An aspartate on a helix of the sulfur reduction protein DsrE marked the binding site, placing a charged side chain beside a hydrophobic patch of leucine, isoleucine and methionine. A series of antibody Fv variants was ranked against this surface. All structures and outcomes were computed rather than measured, and real binding may differ.

Target sequence: MGIVISTNDAETAWNALRLANYSIAENDTVSIFLLGKGVELSNISNNEFDIKSELNDFIDKGGNILACGTCMRSRKMEGSKTCPISSLSDLYIMIRANEKILTF

Starting design: VH: QITLKESGPTLVKPTQTLTLTCSFSGFSFNNFTIGIGWIRQPPGKALEWLALIFFGNGKTHTTSLKTRLTISKDTSKNQVVLTMTNMDPVDTATYYCARTDFSKSSDDPDKEIWGQGTTVTVSS VL: ELVLTQPPSVSAAPGQKVTISCSGSSSIVEGLGFSWYQQLPGTAPKLLIYDNNKRASGIPDRFSGSKSGTSATLGITGLQTGDEADYYCGTFDKKSFQFVFGGGTELTVL

The two are predicted to dock like this:
């Protein structure tokens, strides 16, 4: 399962991560790619939608997550060890290398 | 240090099914840009790519052998398995597994690592 | 038909430069760049070049790669007797998502 997050809407991103974590618990393989506004994922957590908690749980379960480098640079954001900078070629590979792709 | 090792029978009779196992260590098969593939080389001949499996369970096979090939993974055992049905003497070759990072944005020093290969002879 | 065509053999003297061509058939839609492999006698193949022109770890800079359209070229300068090997190009076809090797080129250092 590949998940593309392209929104900075906190409720939508939070539910995408909840599905990702549920799917890992069901023994699915889950990969996440952050595109466009979705690269803001770590900065949009709040008390109502605890994205930080869901993201940490995803990483702790061995989930794989990458961010669009162009989208990060346009926002003057840096990658990290847990969310490395990536490209559209990596997104293309994810689309071809996964049985299902979901977008949020 | 990434390592891969092929294992399986060295002698197979015509019509039998070949099962080869690629056992790997030194990396986690949990990155969606990582694939593990199989390549063969008949004696004195060119390399022939056979099949590839990704972490996301995406699979691809060479068209000419697609109906004879099955590729699968067991991430709990760090193994990838190739099955080839209806073996024929022309399938006599050295079989390699290889791990490749297909990311263009990664400067992975272990971009592609091959096993040493295993020789399979198909003979009566 | 996914075909990469290489010359069957090339030769040059020690210290010279050699190039090895790799011509893709018109049906190939290159998606992940060209790669080049060295196979020394009796050994497994080793990656030299990936993504058209990037050297793999530990590969000296006398090995270089380039791409023009659906064709790729491996360049080797300062030839050594230890470079005597078979050389393969390879690429992924974007449309079929299948890998293909070229037929290989035997390099002889005379």
């Amino acid at each position: 399962m590949g998940i593309v997050i392209s929104t900075n809407d906190a409720e939508t991103a939070w539910n995408a991560l909840r599905l990702a974590n549920y799917s890992i618990a069901e023994n699915d393989t889950v990969s996440i790619f952050l595109l466009g506004k979705g690269v803001e994922l770590s900065n949009i957590s709040n008390n109502e939608f605890d994205i930080k908690s869901e993201l940490n749980d995803f990483i702790d379960k061995g989930g794989n997550i990458l961010a669009c480098g162009t989208c990060m640079r346009s926002r003057k954001m840096e990658g990290s060890k847990t969310c490395p900078i990536s490209s559209l070629s990596d997104l293309y590979i994810m689309i071809r290398a996964n049985e299902k792709i979901l977008t949020f | 240090q990434i390592t891969l090792k092929e294992s399986g029978p060295t002698l197979v009779k015509p019509t039998q099914t070949l099962t080869l196992t690629c056992s790997f260590s030194g990396f986690s098969f949990n990155n969606f840009t990582i694939g593990i593939g199989w390549i063969r080389q008949p004696p004195g001949k060119a390399l022939e790519w056979l099949a590839l499996i990704f972490f996301g369970n995406g699979k691809t096979h060479t068209t000419s052998l697609k109906t004879r090939l099955t590729i699968s993974k067991d991430t709990s055992k760090n193994q990838v398995v190739l099955t080839m049905t209806n073996m024929d003497p022309v399938d006599t070759a050295t079989y390699y597994c290889a791990r490749t990072d297909f990311s263009k944005s990664s400067d992975d020093p272990d971009k592609e690592i091959w096993g040493q290969g295993t020789t399979v002879t198909v003979s009566s | 038909e996914l075909v990469l065509t290489q010359p069957p053999s090339v030769s040059a003297a020690p210290g010279q430069k050699v190039t090895i061509s790799c011509s893709g058939s018109s049906s190939i839609v290159e998606g992940l760049g060209f790669s080049w492999y060295q196979q020394l006698p009796g050994t497994a193949p080793k990656l030299l070049i990936y993504d058209n022109n990037k050297r793999a770890s530990g590969i000296p800079d006398r090995f270089s790669g380039s791409k023009s359209g659906t064709s790729a070229t491996l360049g080797i300068t300062g030839l050594q007797t230890g470079d005597e090997a078979d050389y393969y190009c390879g690429t992924f076809d974007k449309k079929s998502f299948q890998f293909v090797f070229g037929g290989g080129t035997e390099l002889t250092v005379l």

Binder residues carry the prefix H: (heavy) or L: (light) and are numbered sequentially along each chain; unprefixed residues belong to DsrE. Each step was made on, and compared with, the best design so far, termed the reference.

## Step 1: CDR-H1

For the H:p.Phe32Gln variant, predicted binding was essentially unchanged. The phenylalanine had lain against Ser31, Asn64, Leu66, Asp90 and Met94, with a backbone hydrogen bond to Asn64. Glutamine kept only the Ser31 contact but hydrogen-bonded to Asn98, which perhaps offset the lost packing. The starting design remained the reference.

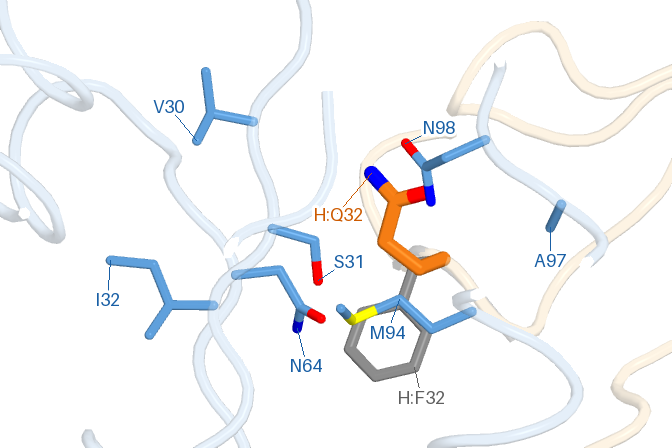
H:p.Phe32Gln near Ser31, Met94 and Asn98, with the old side chain gray, the new one orange and target residues blue. In every panel, a dashed line is a polar contact in that particular model; the text follows the consensus of the predictions, so the two can differ.

## Step 2: CDR-H1 and CDR-H2

The pair H:p.Asn31Thr/H:p.Gly58Leu weakened the modelled interaction. H:Asn31 had only grazed Asn64, whereas H:Gly58 had formed a backbone-to-backbone hydrogen bond with Ala97. Leucine may have obstructed that close approach, but the variant could not be placed reliably.

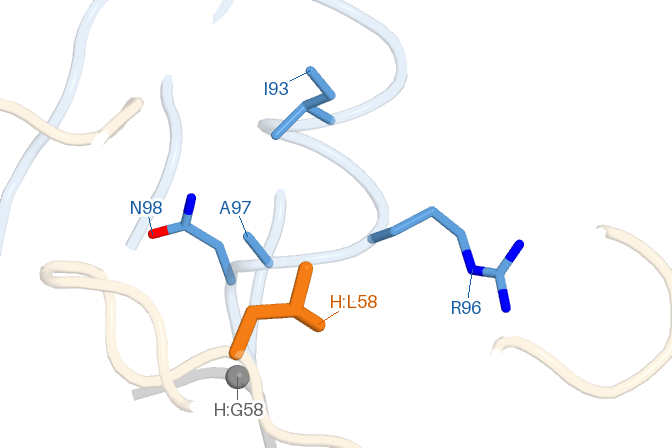
H:p.Gly58Leu near Ala97 and Asn98, with the variant laid onto the earlier pose.

## Step 3: CDR-H2

With H:p.Phe55Met, the binder was predicted to bind much like the reference, which was retained. Methionine rested on Thr29 as phenylalanine had, suggesting that this contact did not require an aromatic ring.

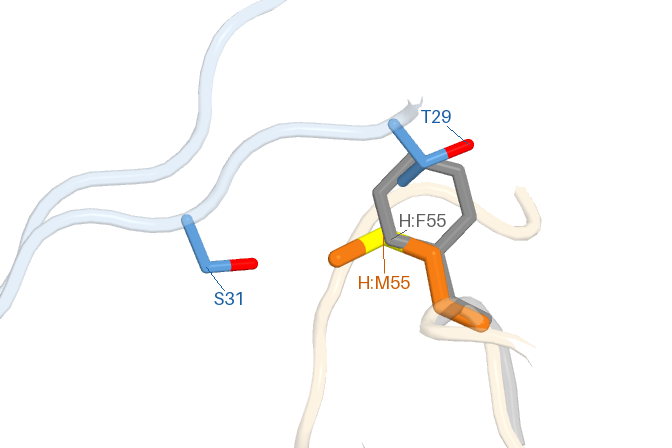
H:p.Phe55Met beside Thr29 and Ser31.

## Step 4: CDR-H2 and CDR-L3

Variant H:p.Gly56Pro/L:p.Ser96Leu showed a loss in computed affinity. The glycine had lightly touched Thr29 and Ala97 to Glu99, and the serine had brushed Arg96. Proline may have restricted a turn close to the target, although no dependable pose emerged to support this.

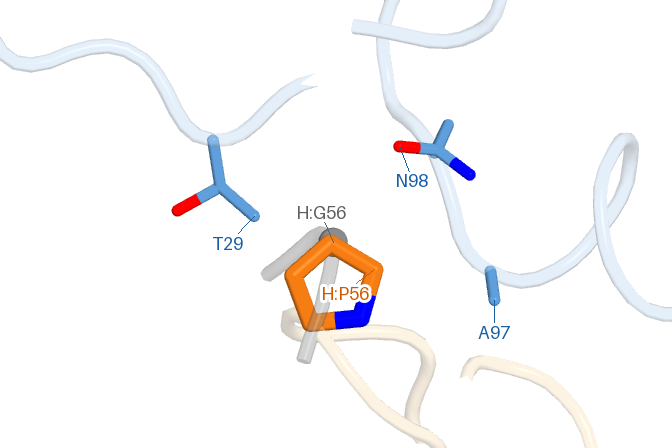
H:p.Gly56Pro near Thr29, Ala97 and Asn98.

## Step 5: CDR-H2 and CDR-H3

Predicted binding after H:p.Phe54Ile/H:p.Ser105Thr deteriorated. H:Phe54 had covered Ala97, and H:Ser105 had hydrogen-bonded to Asp90. Both replacements branch near the backbone and might have fitted poorly, but the pose was too uncertain to implicate either.

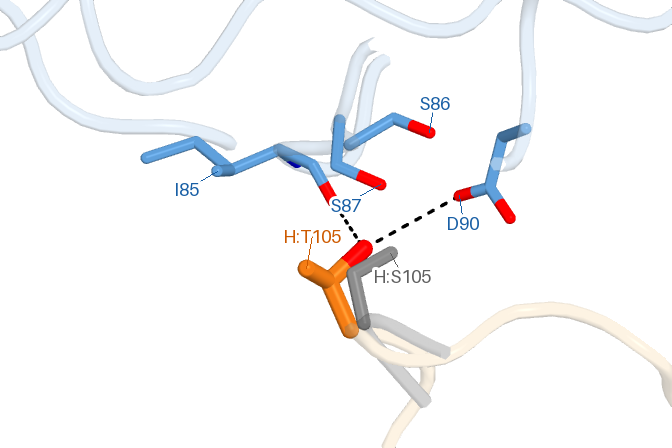
H:p.Ser105Thr near Ser86 and Asp90.

## Step 6: CDR-H1 and CDR-H3

The result for H:p.Thr33Ser/H:p.Phe102Leu was improved predicted binding. Serine gave up the threonine's packing against Asp90, while leucine reached Ile93, where phenylalanine had made no stable contact. H:Phe32 also gained Ile93, and backbone hydrogen bonds appeared from H:Phe55 to Thr29 and from H:Gly56 to Glu99. The smaller side chains may have let the loops settle closer, though their contributions were not separated. Both mutations entered the reference.

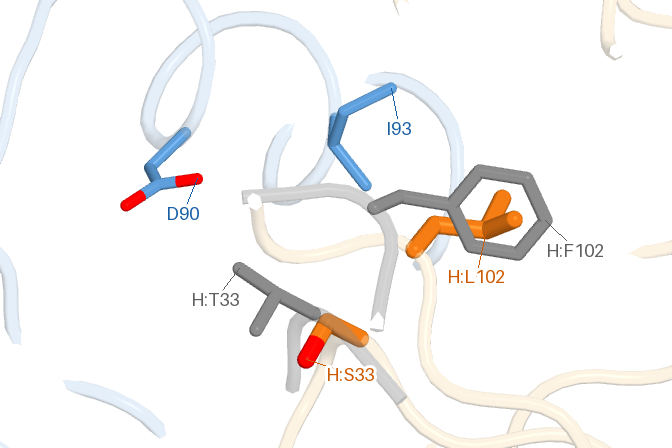
H:p.Thr33Ser/H:p.Phe102Leu beside Asp90 and Ile93.

## Step 7: CDR-H2 and CDR-L3

For H:p.Gly56Val/L:p.Phe97Trp, binding was expected to deteriorate. Tryptophan lay against Arg96 as phenylalanine had. Valine touched Thr29, Ala97 and Asn98, but the glycine's backbone bond to Glu99 disappeared, as did that from H:Phe55 to Thr29. Added packing apparently did not replace these bonds.

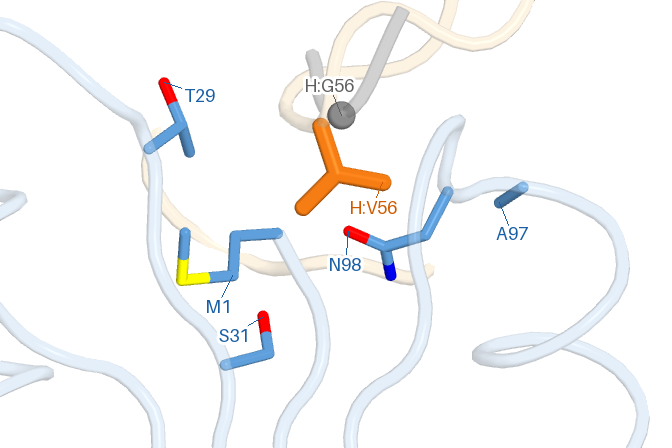
H:p.Gly56Val among Thr29, Ala97 and Asn98.

## Step 8: CDR-L3

The mutation L:p.Phe97Asp weakened the predicted interaction. Aspartate formed a salt bridge with Arg96 in place of ring packing, while L:Leu32 lost its packing against Ile93 and L:Lys94 against Tyr92. An ion pair, which is costly to desolvate, seemed to seat the light chain less well than phenylalanine did.

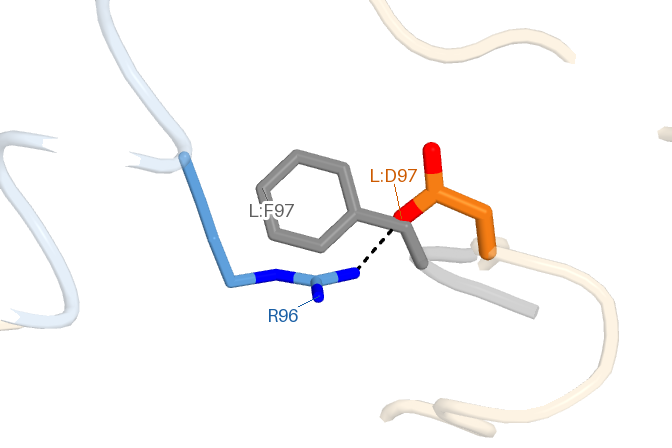
L:p.Phe97Asp beside Arg96, with the old binder laid onto the new pose.

## Step 9: CDR-L3

With L:p.Lys94Leu/L:p.Phe97His, the binder was predicted to bind more loosely. Leucine kept the lysine's packing against Tyr92 and added a backbone hydrogen bond to it, while histidine stayed on Arg96. These contacts did not explain the decline.

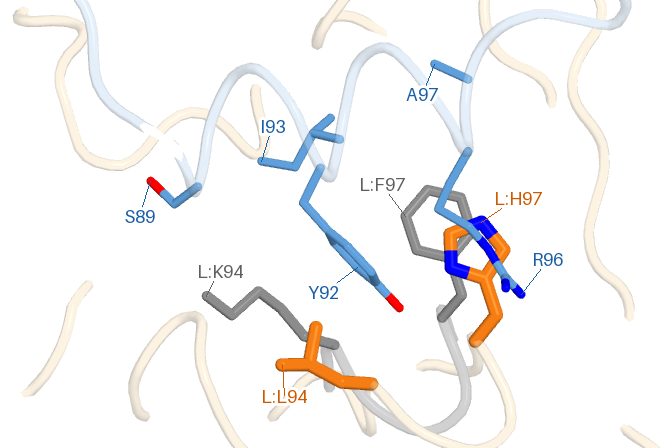
L:p.Lys94Leu/L:p.Phe97His near Tyr92 and Arg96.

## Step 10: CDR-H2 and CDR-L3

Variant H:p.Phe54Trp/L:p.Phe97Ser lost computed affinity. Tryptophan retained Ala97 and also reached Arg96, while serine exchanged packing against Arg96 for a hydrogen bond. The L:Lys95 backbone bonded to Arg96 too, but H:Phe55 no longer packed against Thr29. The lost nonpolar contacts may have outweighed the additions.

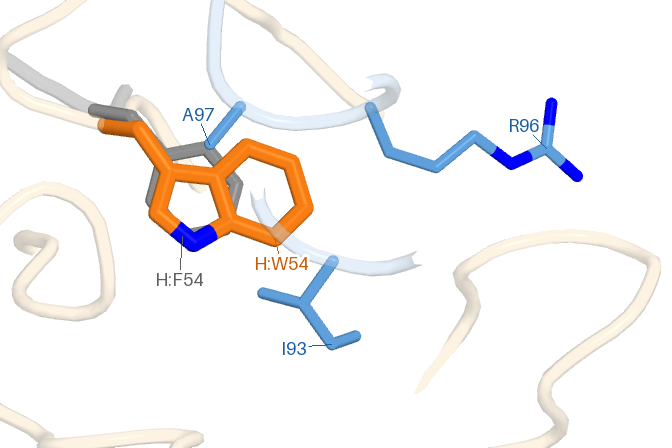
H:p.Phe54Trp near Ile93, Arg96 and Ala97.

## Step 11: CDR-H1 and CDR-L3

Modelled binding after H:p.Phe32Trp/L:p.Phe97His declined. Tryptophan kept Leu66, Asp90, Ile93 and Met94 but traded Ser31 for Asn64, to which H:Asn30 gained a backbone hydrogen bond. Histidine preserved the Arg96 contact. No cause was evident, although the histidine shared with step 9 may have been a poor substitute for the more hydrophobic phenylalanine.

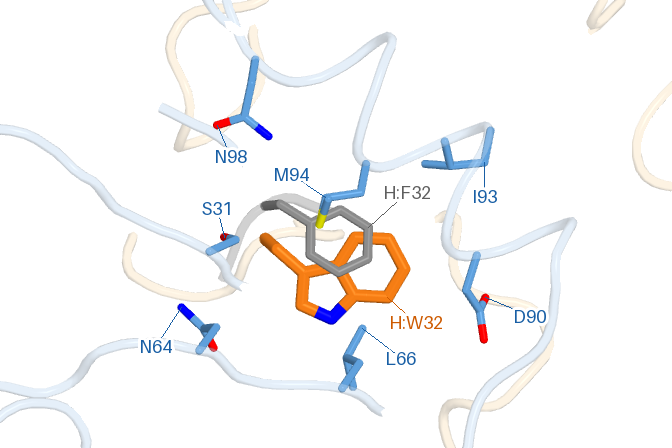
H:p.Phe32Trp among Asn64, Leu66, Ile93 and Met94.

## Step 12: CDR-H1

The result for H:p.Asn30Leu/H:p.Asn31Leu was that predicted binding held steady, and neither mutation was kept. Both asparagines had skimmed Asn64, with H:Asn30 also near Gly62. H:Leu30 remained marginal and H:Leu31 packed against Asn64, so hydrophobic bulk seemed to offer little at this polar edge.

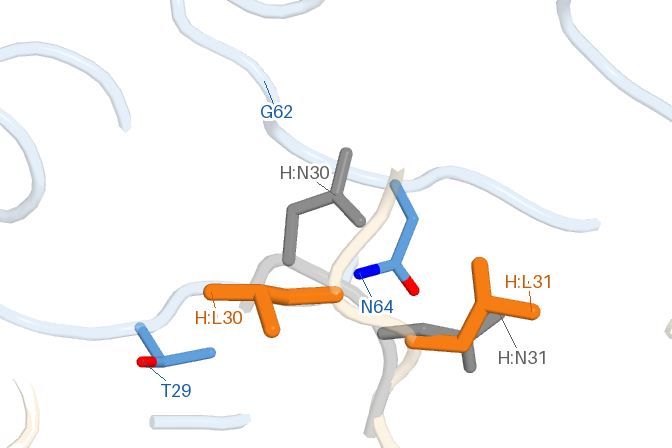
H:p.Asn30Leu/H:p.Asn31Leu near Gly62 and Asn64.

## Step 13: CDR-H1 and CDR-H2

For H:p.Asn30Ser/H:p.Phe55His, binding was expected to stay about the same, leaving the reference in place. Serine, like asparagine, made only glancing contact around Gly62 and Asn64. Histidine still rested on Thr29, although without the backbone hydrogen bond, again suggesting tolerance at this position.

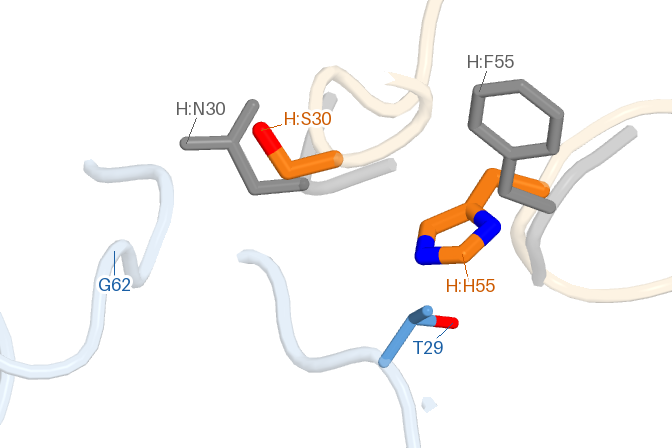
H:p.Asn30Ser/H:p.Phe55His near Gly62 and Thr29.

## Step 14: CDR-H2

The mutation H:p.Gly56Asn weakened the computed interaction. Asparagine packed against Thr29 and Asn98 and hydrogen-bonded to the latter, but the backbone pairing with Glu99 was lost. This single mutation gave the clearest indication that glycine, lacking a side chain, permitted a favorable backbone approach.

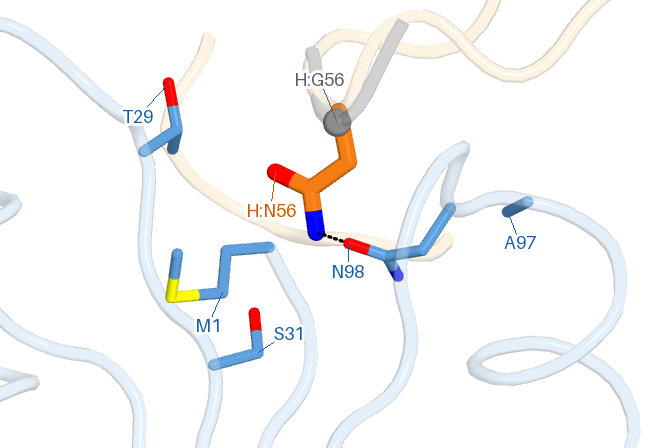
H:p.Gly56Asn beside Thr29 and Asn98.

## Step 15: CDR-H1 and CDR-H2

With H:p.Asn31Thr/H:p.Asn57Tyr, looser binding was predicted. Threonine lost the faint Asn64 contact. Whereas H:Asn57 had hydrogen-bonded to Glu99, tyrosine packed against Asp90 and Ile93, bonding to Asp90 and, through the backbone, to Asn98. The pose shifted: H:Phe32 left Ser31, Asp90 and Ile93 for Asn64, and new backbone bonds linked H:Gly56 to Ser31 and H:Lys59 to Ala97. Tyrosine may have competed with H:Phe32 for the same helix surface.

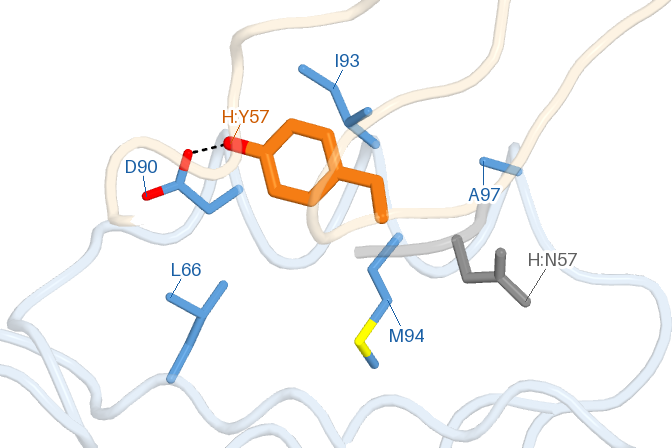
H:p.Asn57Tyr near Asp90 and Ile93, with the old binder laid onto the new pose.

## Step 16: CDR-H1 and CDR-H2

Variant H:p.Phe29Trp/H:p.Phe55Tyr gained computed affinity and became the reference. Neither H:Phe29 nor H:Trp29 touched the target consistently, and tyrosine reproduced the phenylalanine's packing and backbone bond with Thr29. The contacts therefore left the gain unexplained, and neither mutation could be credited alone.

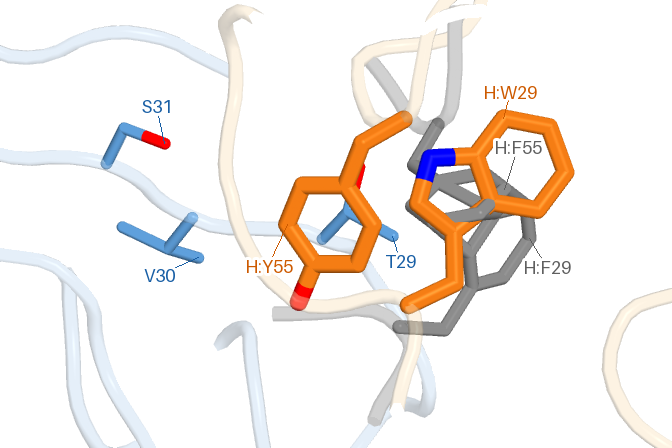
H:p.Phe29Trp/H:p.Phe55Tyr with Thr29, Val30 and Ser31.

## Step 17: CDR-H2

Predicted binding after H:p.Tyr55Phe/H:p.Gly56Gln deteriorated. Phenylalanine stayed against Thr29 without the backbone bond, and glutamine exchanged the Glu99 pairing for packing against Thr29 and Asn98. H:Asn30 gained a backbone bond to Asn64 and L:Phe97 reached Tyr92, but L:Lys94 lost its backbone bond to Arg96. The decline matched the other replacements of H:Gly56, although the reversion may have contributed.

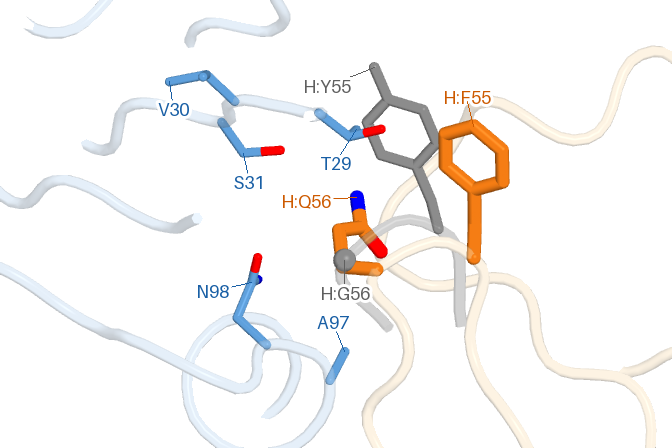
H:p.Tyr55Phe/H:p.Gly56Gln near Thr29 and Asn98.

## Step 18: CDR-H2

The result for H:p.Tyr55Pro was improved predicted binding, and the mutation was kept. Proline preserved both the packing and the backbone hydrogen bond with Thr29, while H:Asn30 gained a hydrogen bond to the Gly62 backbone. Since quite different side chains had all reached Thr29, proline's advantage may have lain in holding the loop in a suitable shape.

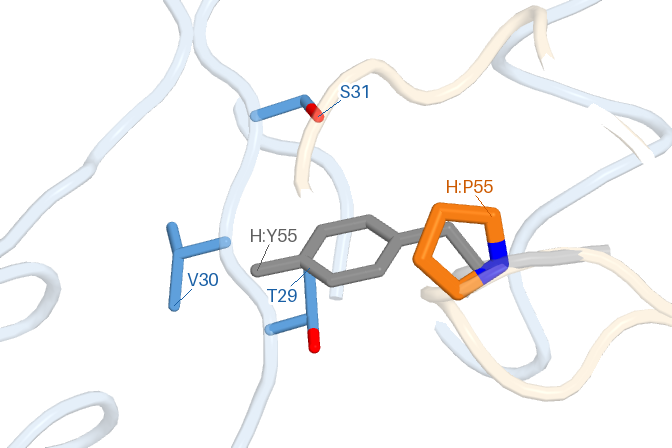
H:p.Tyr55Pro beside Thr29, Val30 and Ser31.

## The resulting design

The best design carried H:p.Phe29Trp/H:p.Thr33Ser/H:p.Phe55Pro/H:p.Phe102Leu. It ranked far above the start in predicted binding, and its interface was modelled with confidence.

Final design: VH: QITLKESGPTLVKPTQTLTLTCSFSGFSWNNFSIGIGWIRQPPGKALEWLALIFPGNGKTHTTSLKTRLTISKDTSKNQVVLTMTNMDPVDTATYYCARTDLSKSSDDPDKEIWGQGTTVTVSS VL: ELVLTQPPSVSAAPGQKVTISCSGSSSIVEGLGFSWYQQLPGTAPKLLIYDNNKRASGIPDRFSGSKSGTSATLGITGLQTGDEADYYCGTFDKKSFQFVFGGGTELTVL

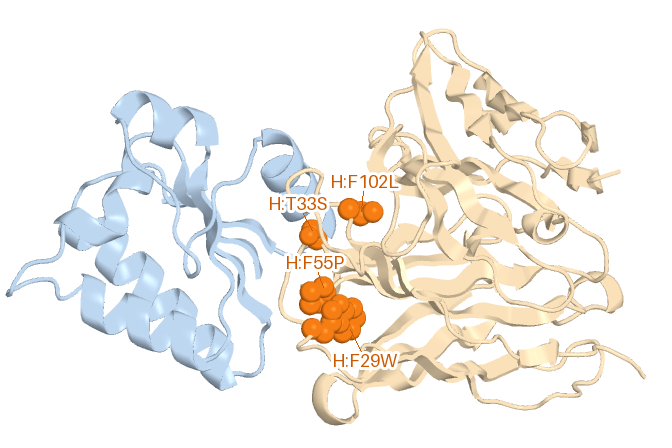
The whole final complex, with DsrE pale blue, the binder pale orange and side chains differing from the start as orange spheres.

## What the predictions favored

Along the DsrE helix, the predictions favored hydrophobic side chains: H:Leu102 and L:Leu32 on Ile93, H:Phe54 on Ala97 and L:Phe97 on Arg96. H:Phe32 spanned the patch around Leu66 and Met94, although glutamine was tolerated there in the starting design. The small hydroxyl side chains of H:Ser103 and H:Ser105 bonded to Asp90, and L:Lys94 lay against Tyr92.

In CDR-H2, backbone fit appeared to matter more than bulk. The favored arrangement had H:Pro55 against Thr29, H:Gly56 and H:Gly58 paired with the backbones of Glu99 and Ala97, and the compact, polar H:Asn57 bonded to Glu99.

The clearest changes to avoid were a side chain in place of H:Gly56 and a negative charge in place of L:Phe97. Every other variant that replaced L:Phe97, H:Phe54, H:Asn57, H:Gly58 or H:Ser105 also had weaker predicted binding, but each carried a second mutation, so those preferences were less certain.